Editing a minibinder against a fungal TUDOR domain protein

The target is a hypervirulence associated TUDOR domain-containing protein from leotiomyceta, possibly just one domain of it: MPLVIPGINNTSGGSSQDDWSHKLMGKTVTEGSSDVNSFAKKDLPETHRIVKPGDAMTMDHNPDRLNIHVDESGTVHNVNYG

The starting design is a helical minibinder of 93 residues: SYEELEEILNYIMVLLYQIEIGLNPRLYREARRIVQKYQRRYQRLKRAGASESELIRLLIEMNREARRFYRRNGIEDEDGNFDEIEEYLEALQ

This is the structural model for those sequences.
Amino acid sequence: MPLVIPGINNTSGGSSQDDWSHKLMGKTVTEGSSDVNSFAKKDLPETHRIVKPGDAMTMDHNPDRLNIHVDESGTVHNVNYG
Amino acid sequence: SYEELEEILNYIMVLLYQIEIGLNPRLYREARRIVQKYQRRYQRLKRAGASESELIRLLIEMNREARRFYRRNGIEDEDGNFDEIEEYLEALQ
């Protein structure tokens, strides 16, 4: 039986936001294939937004939109819905 | 499996990028340096056809460096994540 580390597989208490944090944190969004350094843009939710440093706080609120916050190098450091 | 090891890599990255660290620019830069170092080493080993054992040893090293980063900066690992990760990796060896 394979070993399961607590919290890795997003147990019954996990959220969709936590699932995406696990998949995206520390990676860059790429047009290519997903890898340890990158996540394929085509595999992102249809309703998403890449938020760069200095982008204004959005005037709209969309609870179905995944906001993917990147730093100046393009590295994802936070995700949230809104 | 290799998939499990990549999930562990991702989890350690989540711990290094948690919100408390992200709110402090100095801590964020230190955490990013750790993440980038191990991402590059992991990818290099994987591309070279490294065994699961080699990748496990690298992840143990990464997990210990992340724990040291928390400790030297007074960040609490309240849920014992670094211990759980180490125990899991040790069991895979």
């Amino acid at each position: 039986m394979p070993l399961v580390i607590p919290g890795i597989n997003n147990t019954s208490g996990g959220s969709s936001q936590d699932d995406w944090s696990h998949k995206l944190m520390g990676k860059t969004v790429t047009e290519g294939s997903s890898d340890v350094n990158s996540f394929a843009k085509k595999d992102l939710p249809e309703t998403h937004r890449i938020v760069k440093p200095g982008d204004a706080m959005t005037m709209d609120h969309n609870p179905d939109r995944l906001n993917i916050h990147v730093d100046e190098s393009g590295t994802v450091h936070n995700v949230n819905y809104g | 499996s290799y998939e499990e090891l990549e999930e562990i890599l991702n989890y350690i990255m989540v711990l290094l990028y948690q919100i408390e660290i992200g709110l402090n620019p100095r801590l964020y830069r230190e955490a990013r340096r750790i993440v980038q170092k191990y991402q590059r080493r992991y990818q290099r080993l994987k591309r070279a056809g490294a065994s699961e054992s080699e990748l496990i040893r690298l992840l143990i090293e990464m997990n210990r460096e992340a724990r040291r980063f928390y400790r030297r900066n007074g960040i609490e690992d309240e849920d014992g994540n670094f211990d759980e990760i180490e125990e899991y990796l040790e069991a895979l060896q």

The site on the target takes in an N-terminal loop from Leu3 to Ile8, helical His22, the stretch from Met25 to Lys27, a loop from Asp35 to Asn37, and a mostly strand patch from Asp71 to His77. The binder meets it with its first, third and fifth helices. All the structures and binding effects described here are computed, and none is measured.

The first variant changes glutamine 43 to leucine and glutamate 84 to leucine. Gln43, in the third helix, hydrogen-bonds to target Asp35 and Asn37 and rests on Val36; Glu84, in the fifth, has no lasting contact. Computed binding goes up sharply, making this the current lead. Leu43 keeps only the contact with target Val36, Leu84 grazes target Pro6, and binder Lys46 gains a salt bridge to Asp35, although binder Glu6 now sits near that same acid. A nonpolar partner probably suits the valine, but the pairing leaves the credit uncertain.

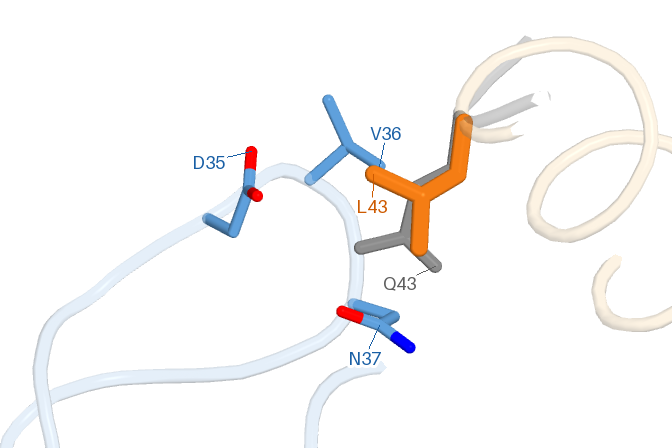
Glutamine 43 to leucine beside target Asp35, Val36 and Asn37, with the old side chain gray, the new one orange and target residues blue. These views use one predicted model apiece and draw its polar contacts as dashes; a bond that most other predictions lack is treated as absent in the text.

Next comes glutamate 7 to phenylalanine, in the first helix, where the glutamate only brushes target Asn9 and His22. The variant ranks far lower. The ring settles against both residues, but binder Leu9 loses target Val36 and binder Arg32 loses a salt bridge to target Glu72. The added bulk may shift the binder at the expense of better contacts.

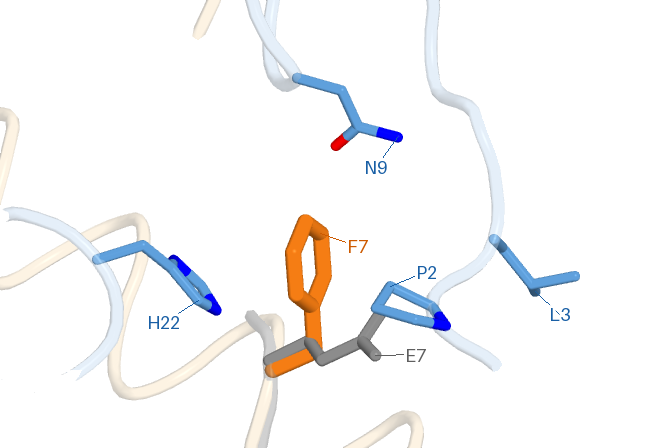
Glutamate 7 to phenylalanine, with target Pro2, Leu3, Asn9 and His22.

Tyrosine 11 to glutamate replaces a first-helix ring that lies against target Ile8. The ranking hardly moves, and the lead stands. Glu11 still touches the isoleucine and adds a hydrogen bond to target His22, which may offset the lost ring.

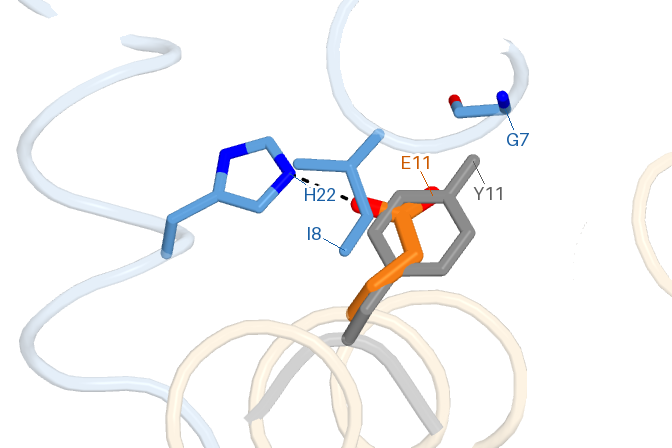
Tyrosine 11 to glutamate, with target Gly7, Ile8 and His22.

Another variant combines asparagine 10 to phenylalanine, tyrosine 17 to methionine, glutamine 36 to threonine and isoleucine 85 to valine. On the target, Asn10 touches His22 and hydrogen-bonds to Lys27, Tyr17 covers Met25 and Gly26, Gln36 skims Ser73 and Thr75, and Ile85 meets Ile8. Computed binding goes down steeply. Phe10 lies on target Lys27 and Val36 without the hydrogen bond, Met17 keeps the tyrosine's partners and adds His77, and the shorter Thr36 and Val85 fall out of contact. Any of these could contribute.

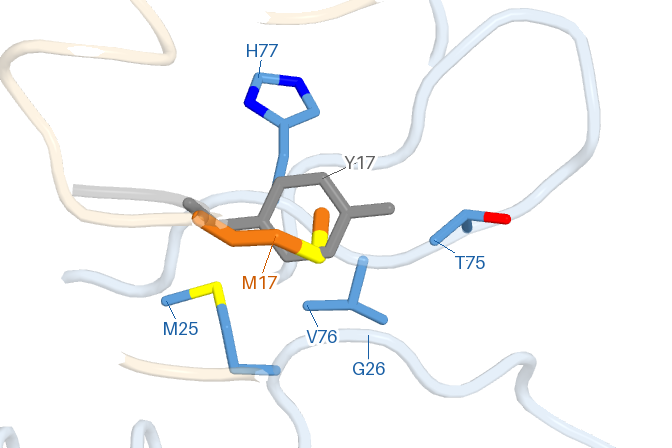
Tyrosine 17 to methionine, with target Met25, Gly26, Thr75, Val76 and His77.

The next edits are asparagine 10 to serine, methionine 13 to asparagine, glutamine 36 to arginine and leucine 43 to alanine. Asn10 and Gln36 start as just described, Met13 lightly touches target Met25 through Lys27 and Val36, and Leu43 leans on that valine. This set underperforms badly in silico. Ser10 and Asn13 hydrogen-bond to the target backbone at His22 and Met25 respectively, and Arg36 bonds to target Ser73. However, the Lys27 bond is gone and Ala43 scarcely reaches the valine, losses that the new polar contacts apparently cannot repay.

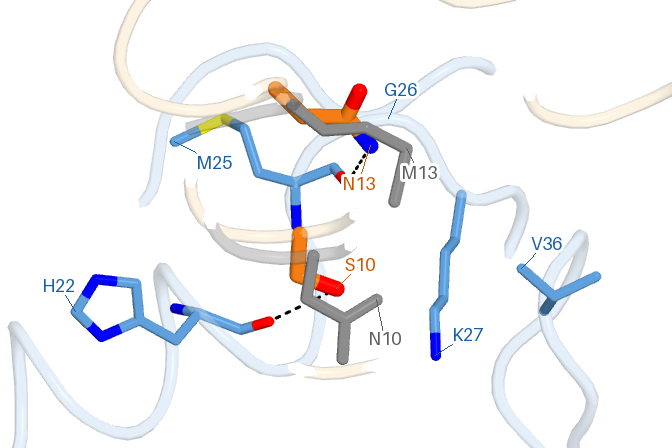
Methionine 13 to asparagine and asparagine 10 to serine, with target His22, Met25, Gly26, Lys27 and Val36.

Leucine 43 to methionine, made alone, again alters the side chain resting on target Val36. It ranks much lower than the current lead. Met43 still touches the valine but spreads onto target Asp35, and binder Lys46 loses its salt bridge there. Being nonpolar seems insufficient: leucine's compact, branched shape may cover the valine while leaving the aspartate accessible.

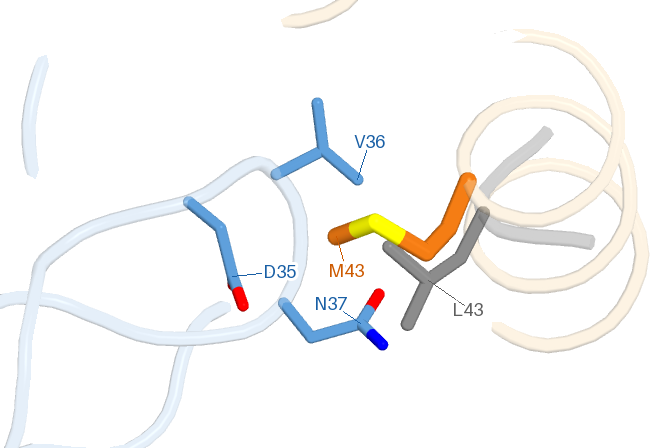
Leucine 43 to methionine, with target Asp35, Val36 and Asn37.

Near the start of the first helix, glutamate 4 to tyrosine replaces an acid lying against target Leu3. Computed binding goes up, and the variant becomes the current lead. Tyr4 has no stable target contact in this model, so the contacts do not explain the gain. Removing a charge beside a nonpolar loop is one possibility.

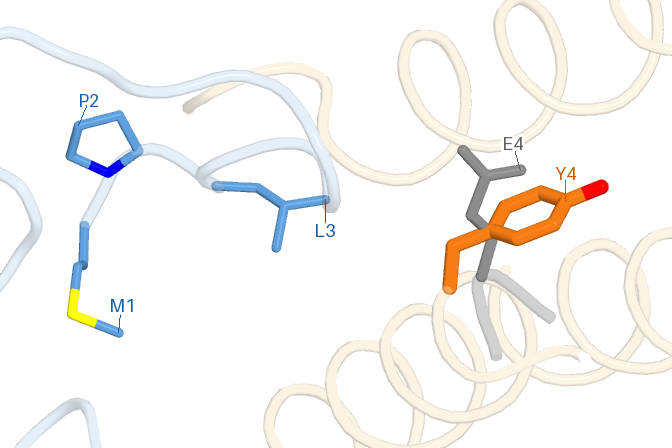
Glutamate 4 to tyrosine, with target Met1, Pro2 and Leu3.

Glutamate 20 to aspartate shortens a second-helix side chain that has no regular partner on the target. The two designs rank about level, and the edit is not kept. Asp20 also stays clear of the target and preserves the charge, so the interface probably notices little.

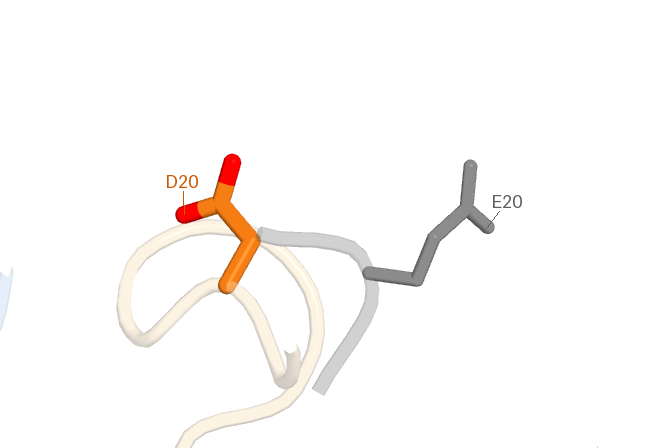
Glutamate 20 to aspartate, with the old binder laid onto the new pose and no target residue near enough to draw.

Then come tyrosine 17 to histidine, tyrosine 28 to threonine, arginine 47 to histidine and isoleucine 85 to tyrosine. Tyr17 covers target Met25 and Gly26, while Tyr28, in the third helix, hydrogen-bonds to target Asp71 and lies against it and His77. Arg47 just reaches target Asp35, and Ile85 has no steady partner in this lead. Computed binding goes down a long way. His17 trades Gly26 for His77, His47 bonds to Asp35 and Tyr85 meets target Pro6, but Thr28 loses the target altogether. That is a plausible cost, though binder Arg32 also loses its salt bridge and Gln39 a backbone hydrogen bond, at target Glu72 and Val36 respectively.

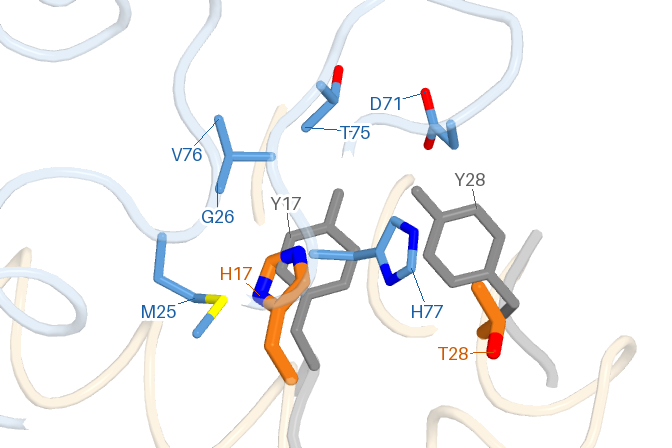
Tyrosine 17 to histidine and tyrosine 28 to threonine, with target Met25, Gly26, Asp71, Thr75, Val76 and His77.

The following variant carries glutamine 18 to lysine, arginine 32 to glutamine, glutamine 36 to arginine and aspartate 79 to glutamate. Gln18 and Asp79 sit in loops without steady target contacts. In the third helix, Arg32 forms salt bridges with target Asp71 and Glu72, and Gln36 grazes target Thr75. The variant outperforms the current lead in silico and replaces it. Gln32 holds Asp71 by a hydrogen bond, Arg36 bonds to Ser73 and Thr75, and binder Tyr17 picks up target His77. Lys18 remains free, and Glu79 brushes target Gly7. Arginine's reach to the hydroxyls may help, but it also appeared in a set that fared poorly, and no edit here is isolated.

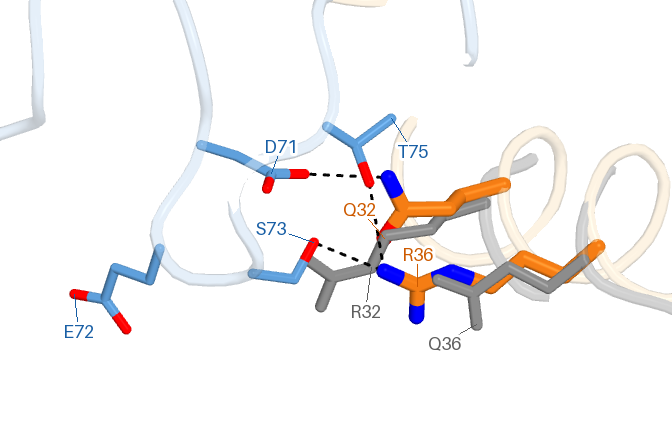
Arginine 32 to glutamine and glutamine 36 to arginine, with target Asp71, Glu72, Ser73 and Thr75.

Isoleucine 8 to tyrosine is tried with tyrosine 28 to phenylalanine, glutamate 79 to asparagine and tyrosine 88 to phenylalanine. Binder Ile8 touches target Ile5, Tyr28 engages Asp71 and His77, Glu79 brushes Gly7, and Tyr88 lies on Leu3 and Ile5. The result ranks far lower. Tyr8 makes no lasting contact, Asn79 skims target Pro2, and Phe88 shifts to target Ile5 and Ile8. Phe28 keeps His77 but has no hydroxyl to offer Asp71. Both replacements of Tyr28 thus accompany large drops, which suggests, without proving, that its hydrogen bond matters.

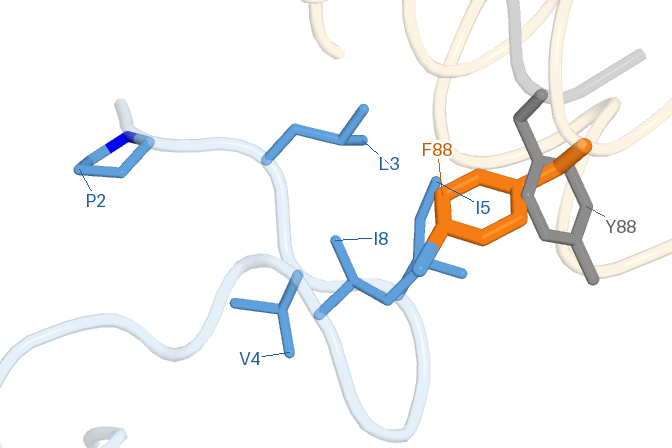
Tyrosine 88 to phenylalanine, with target Pro2, Leu3, Val4, Ile5 and Ile8.

Another set is glutamate 7 to glutamine, asparagine 10 to isoleucine, tyrosine 11 to histidine and tyrosine 88 to serine. The old residues all touch the target: Glu7 faintly at His22, Asn10 at His22 and Lys27, Tyr11 at Ile8 and His22, and Tyr88 at Leu3 and Ile5. Computed binding goes down heavily. The complex cannot be modelled reliably, so new contacts are unknown. Removing Asn10's polar group together with the large ring at 88 may be too much.

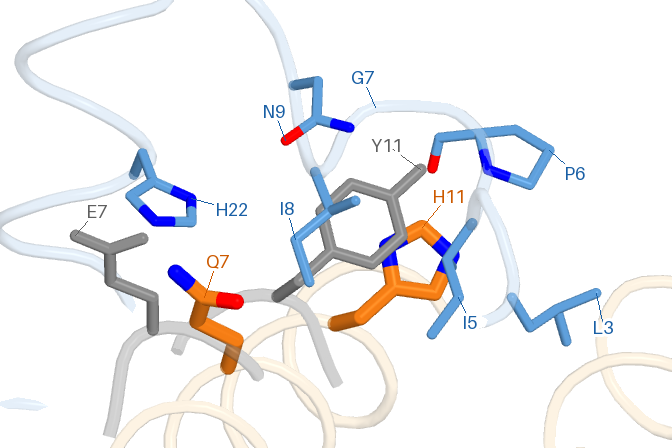
Tyrosine 11 to histidine and glutamate 7 to glutamine, with target Leu3, Ile5 through Asn9, and His22.

Leucine 9 to methionine arrives with asparagine 10 to serine, glutamate 20 to isoleucine and leucine 84 to glutamate. Leu9 rests on target Val36, Asn10 engages His22 and Lys27, Glu20 is free, and Leu84 grazes target Ile5 and Pro6. This variant underperforms in silico. Met9 keeps the valine, Ile20 stays free and Glu84 lies on Pro6. Ser10 keeps His22 but drops the Lys27 bond, and binder Tyr88 loses target Ile5; either loss could account for the decline.

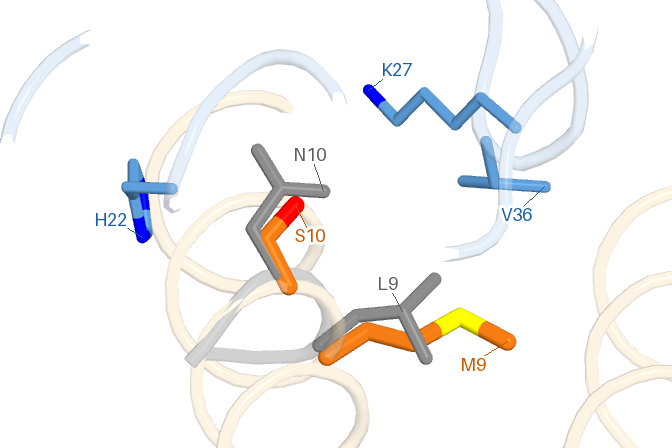
Asparagine 10 to serine and leucine 9 to methionine, with target His22, Lys27 and Val36.

In the third helix, one variant makes arginine 36 to tyrosine, tyrosine 42 to asparagine, leucine 43 to phenylalanine and lysine 46 to arginine. Arg36 bonds to target Ser73 and Thr75, Tyr42 and Leu43 press on target Val36, and Lys46 pairs with Asp35. The design ranks far below the current lead, and its placement on the target is too uncertain to read contacts from. Changing both of this helix's partners for the valine, along with its polar links, may undo the grip.

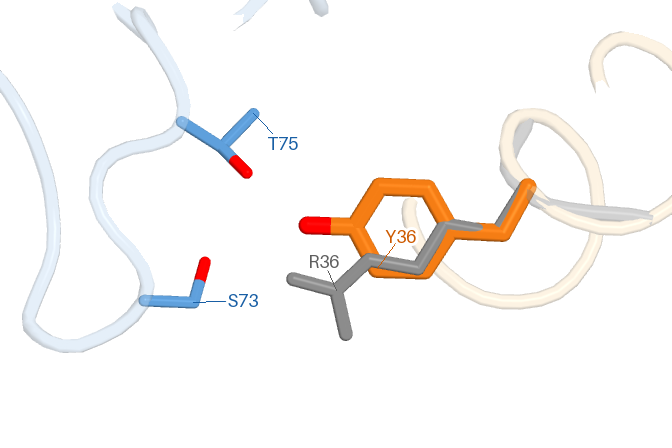
Arginine 36 to tyrosine beside target Ser73 and Thr75, with the variant laid onto the earlier design's pose.

Tyrosine 11 to glutamate returns on the newer lead, where the ring touches target Ile8 and His22. Computed binding is essentially unchanged, and the tyrosine stays. Glu11 lies against target Gly7 and Ile8 and again bonds to His22, so either chemistry seems to serve here.

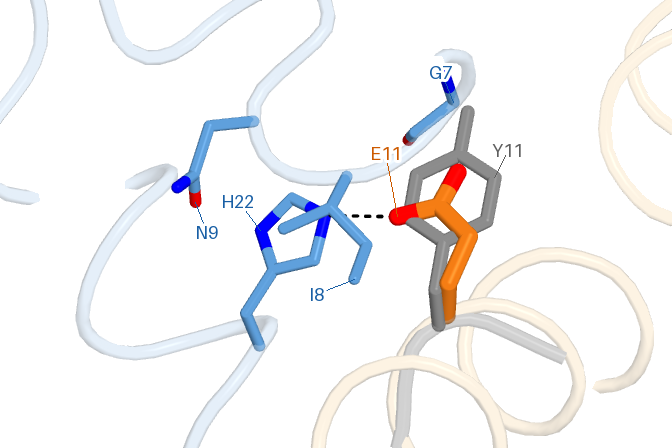
Tyrosine 11 to glutamate, with target Gly7, Ile8, Asn9 and His22.

Leucine 84 to glutamate, on its own, restores the original residue where the leucine skims target Ile5 and Pro6. It performs about equally in silico and is not adopted. Glu84 merely brushes target Val4 and Pro6, suggesting a peripheral position. Although the background has changed, this points to Leu43 as the main source of the first gain, and away from Glu84 as the cause of the decline when it accompanied Met9, Ser10 and Ile20.

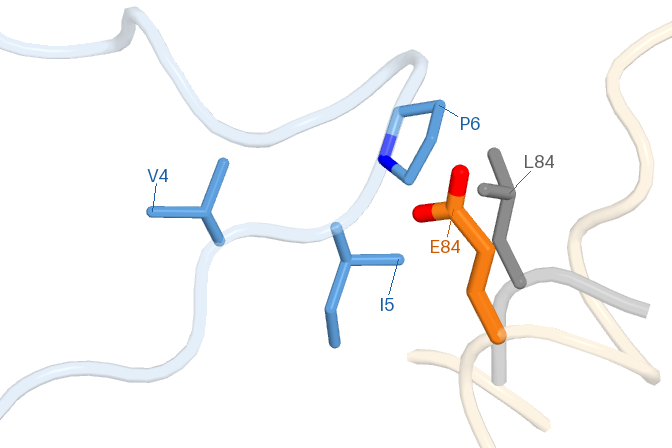
Leucine 84 to glutamate, with target Val4, Ile5 and Pro6.

The best design overall carries Tyr4, Lys18, Gln32, Arg36, Leu43, Glu79 and Leu84. It ranks far higher than the start, and its interface is confidently predicted, with Tyr4 now resting on target Leu3. Its sequence is: SYEYLEEILNYIMVLLYKIEIGLNPRLYREAQRIVRKYQRRYLRLKRAGASESELIRLLIEMNREARRFYRRNGIEDEEGNFDLIEEYLEALQ

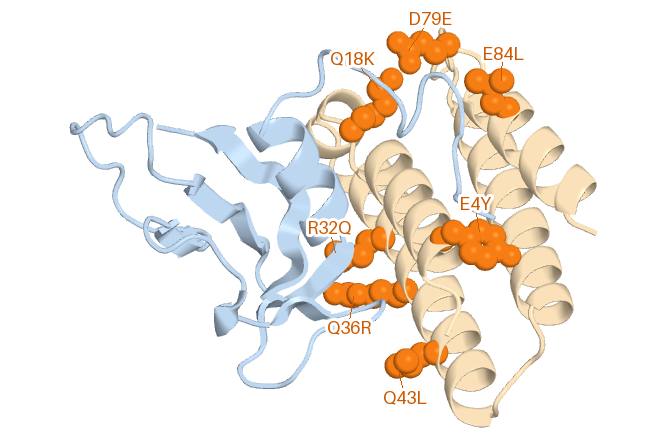
The final complex, with the target pale blue, the binder pale orange and side chains that differ from the start as orange spheres.

For this target, the predictions favor surrounding Val36 with binder Leu9, Tyr42 and especially Leu43, while Lys46 pairs with target Asp35. They favor nonpolar cover for the target's N-terminal loop, from binder Tyr4, Ile8, Ile85 and Tyr88, and for target Met25, from Val14 and Tyr17. Polar groups belong where they have partners: binder Asn10 at target Lys27, Tyr28 and Gln32 at Asp71, Arg36 at Ser73 and Thr75, and Gln39 at the Gly26 backbone. Binder positions 11, 20 and 84 tolerate the acidic swaps tried. The clearest things to avoid are methionine at 43 and phenylalanine at 7. Replacing Asn10, Tyr17, Tyr28 or Tyr88 also looks risky, though that evidence comes only from combined edits.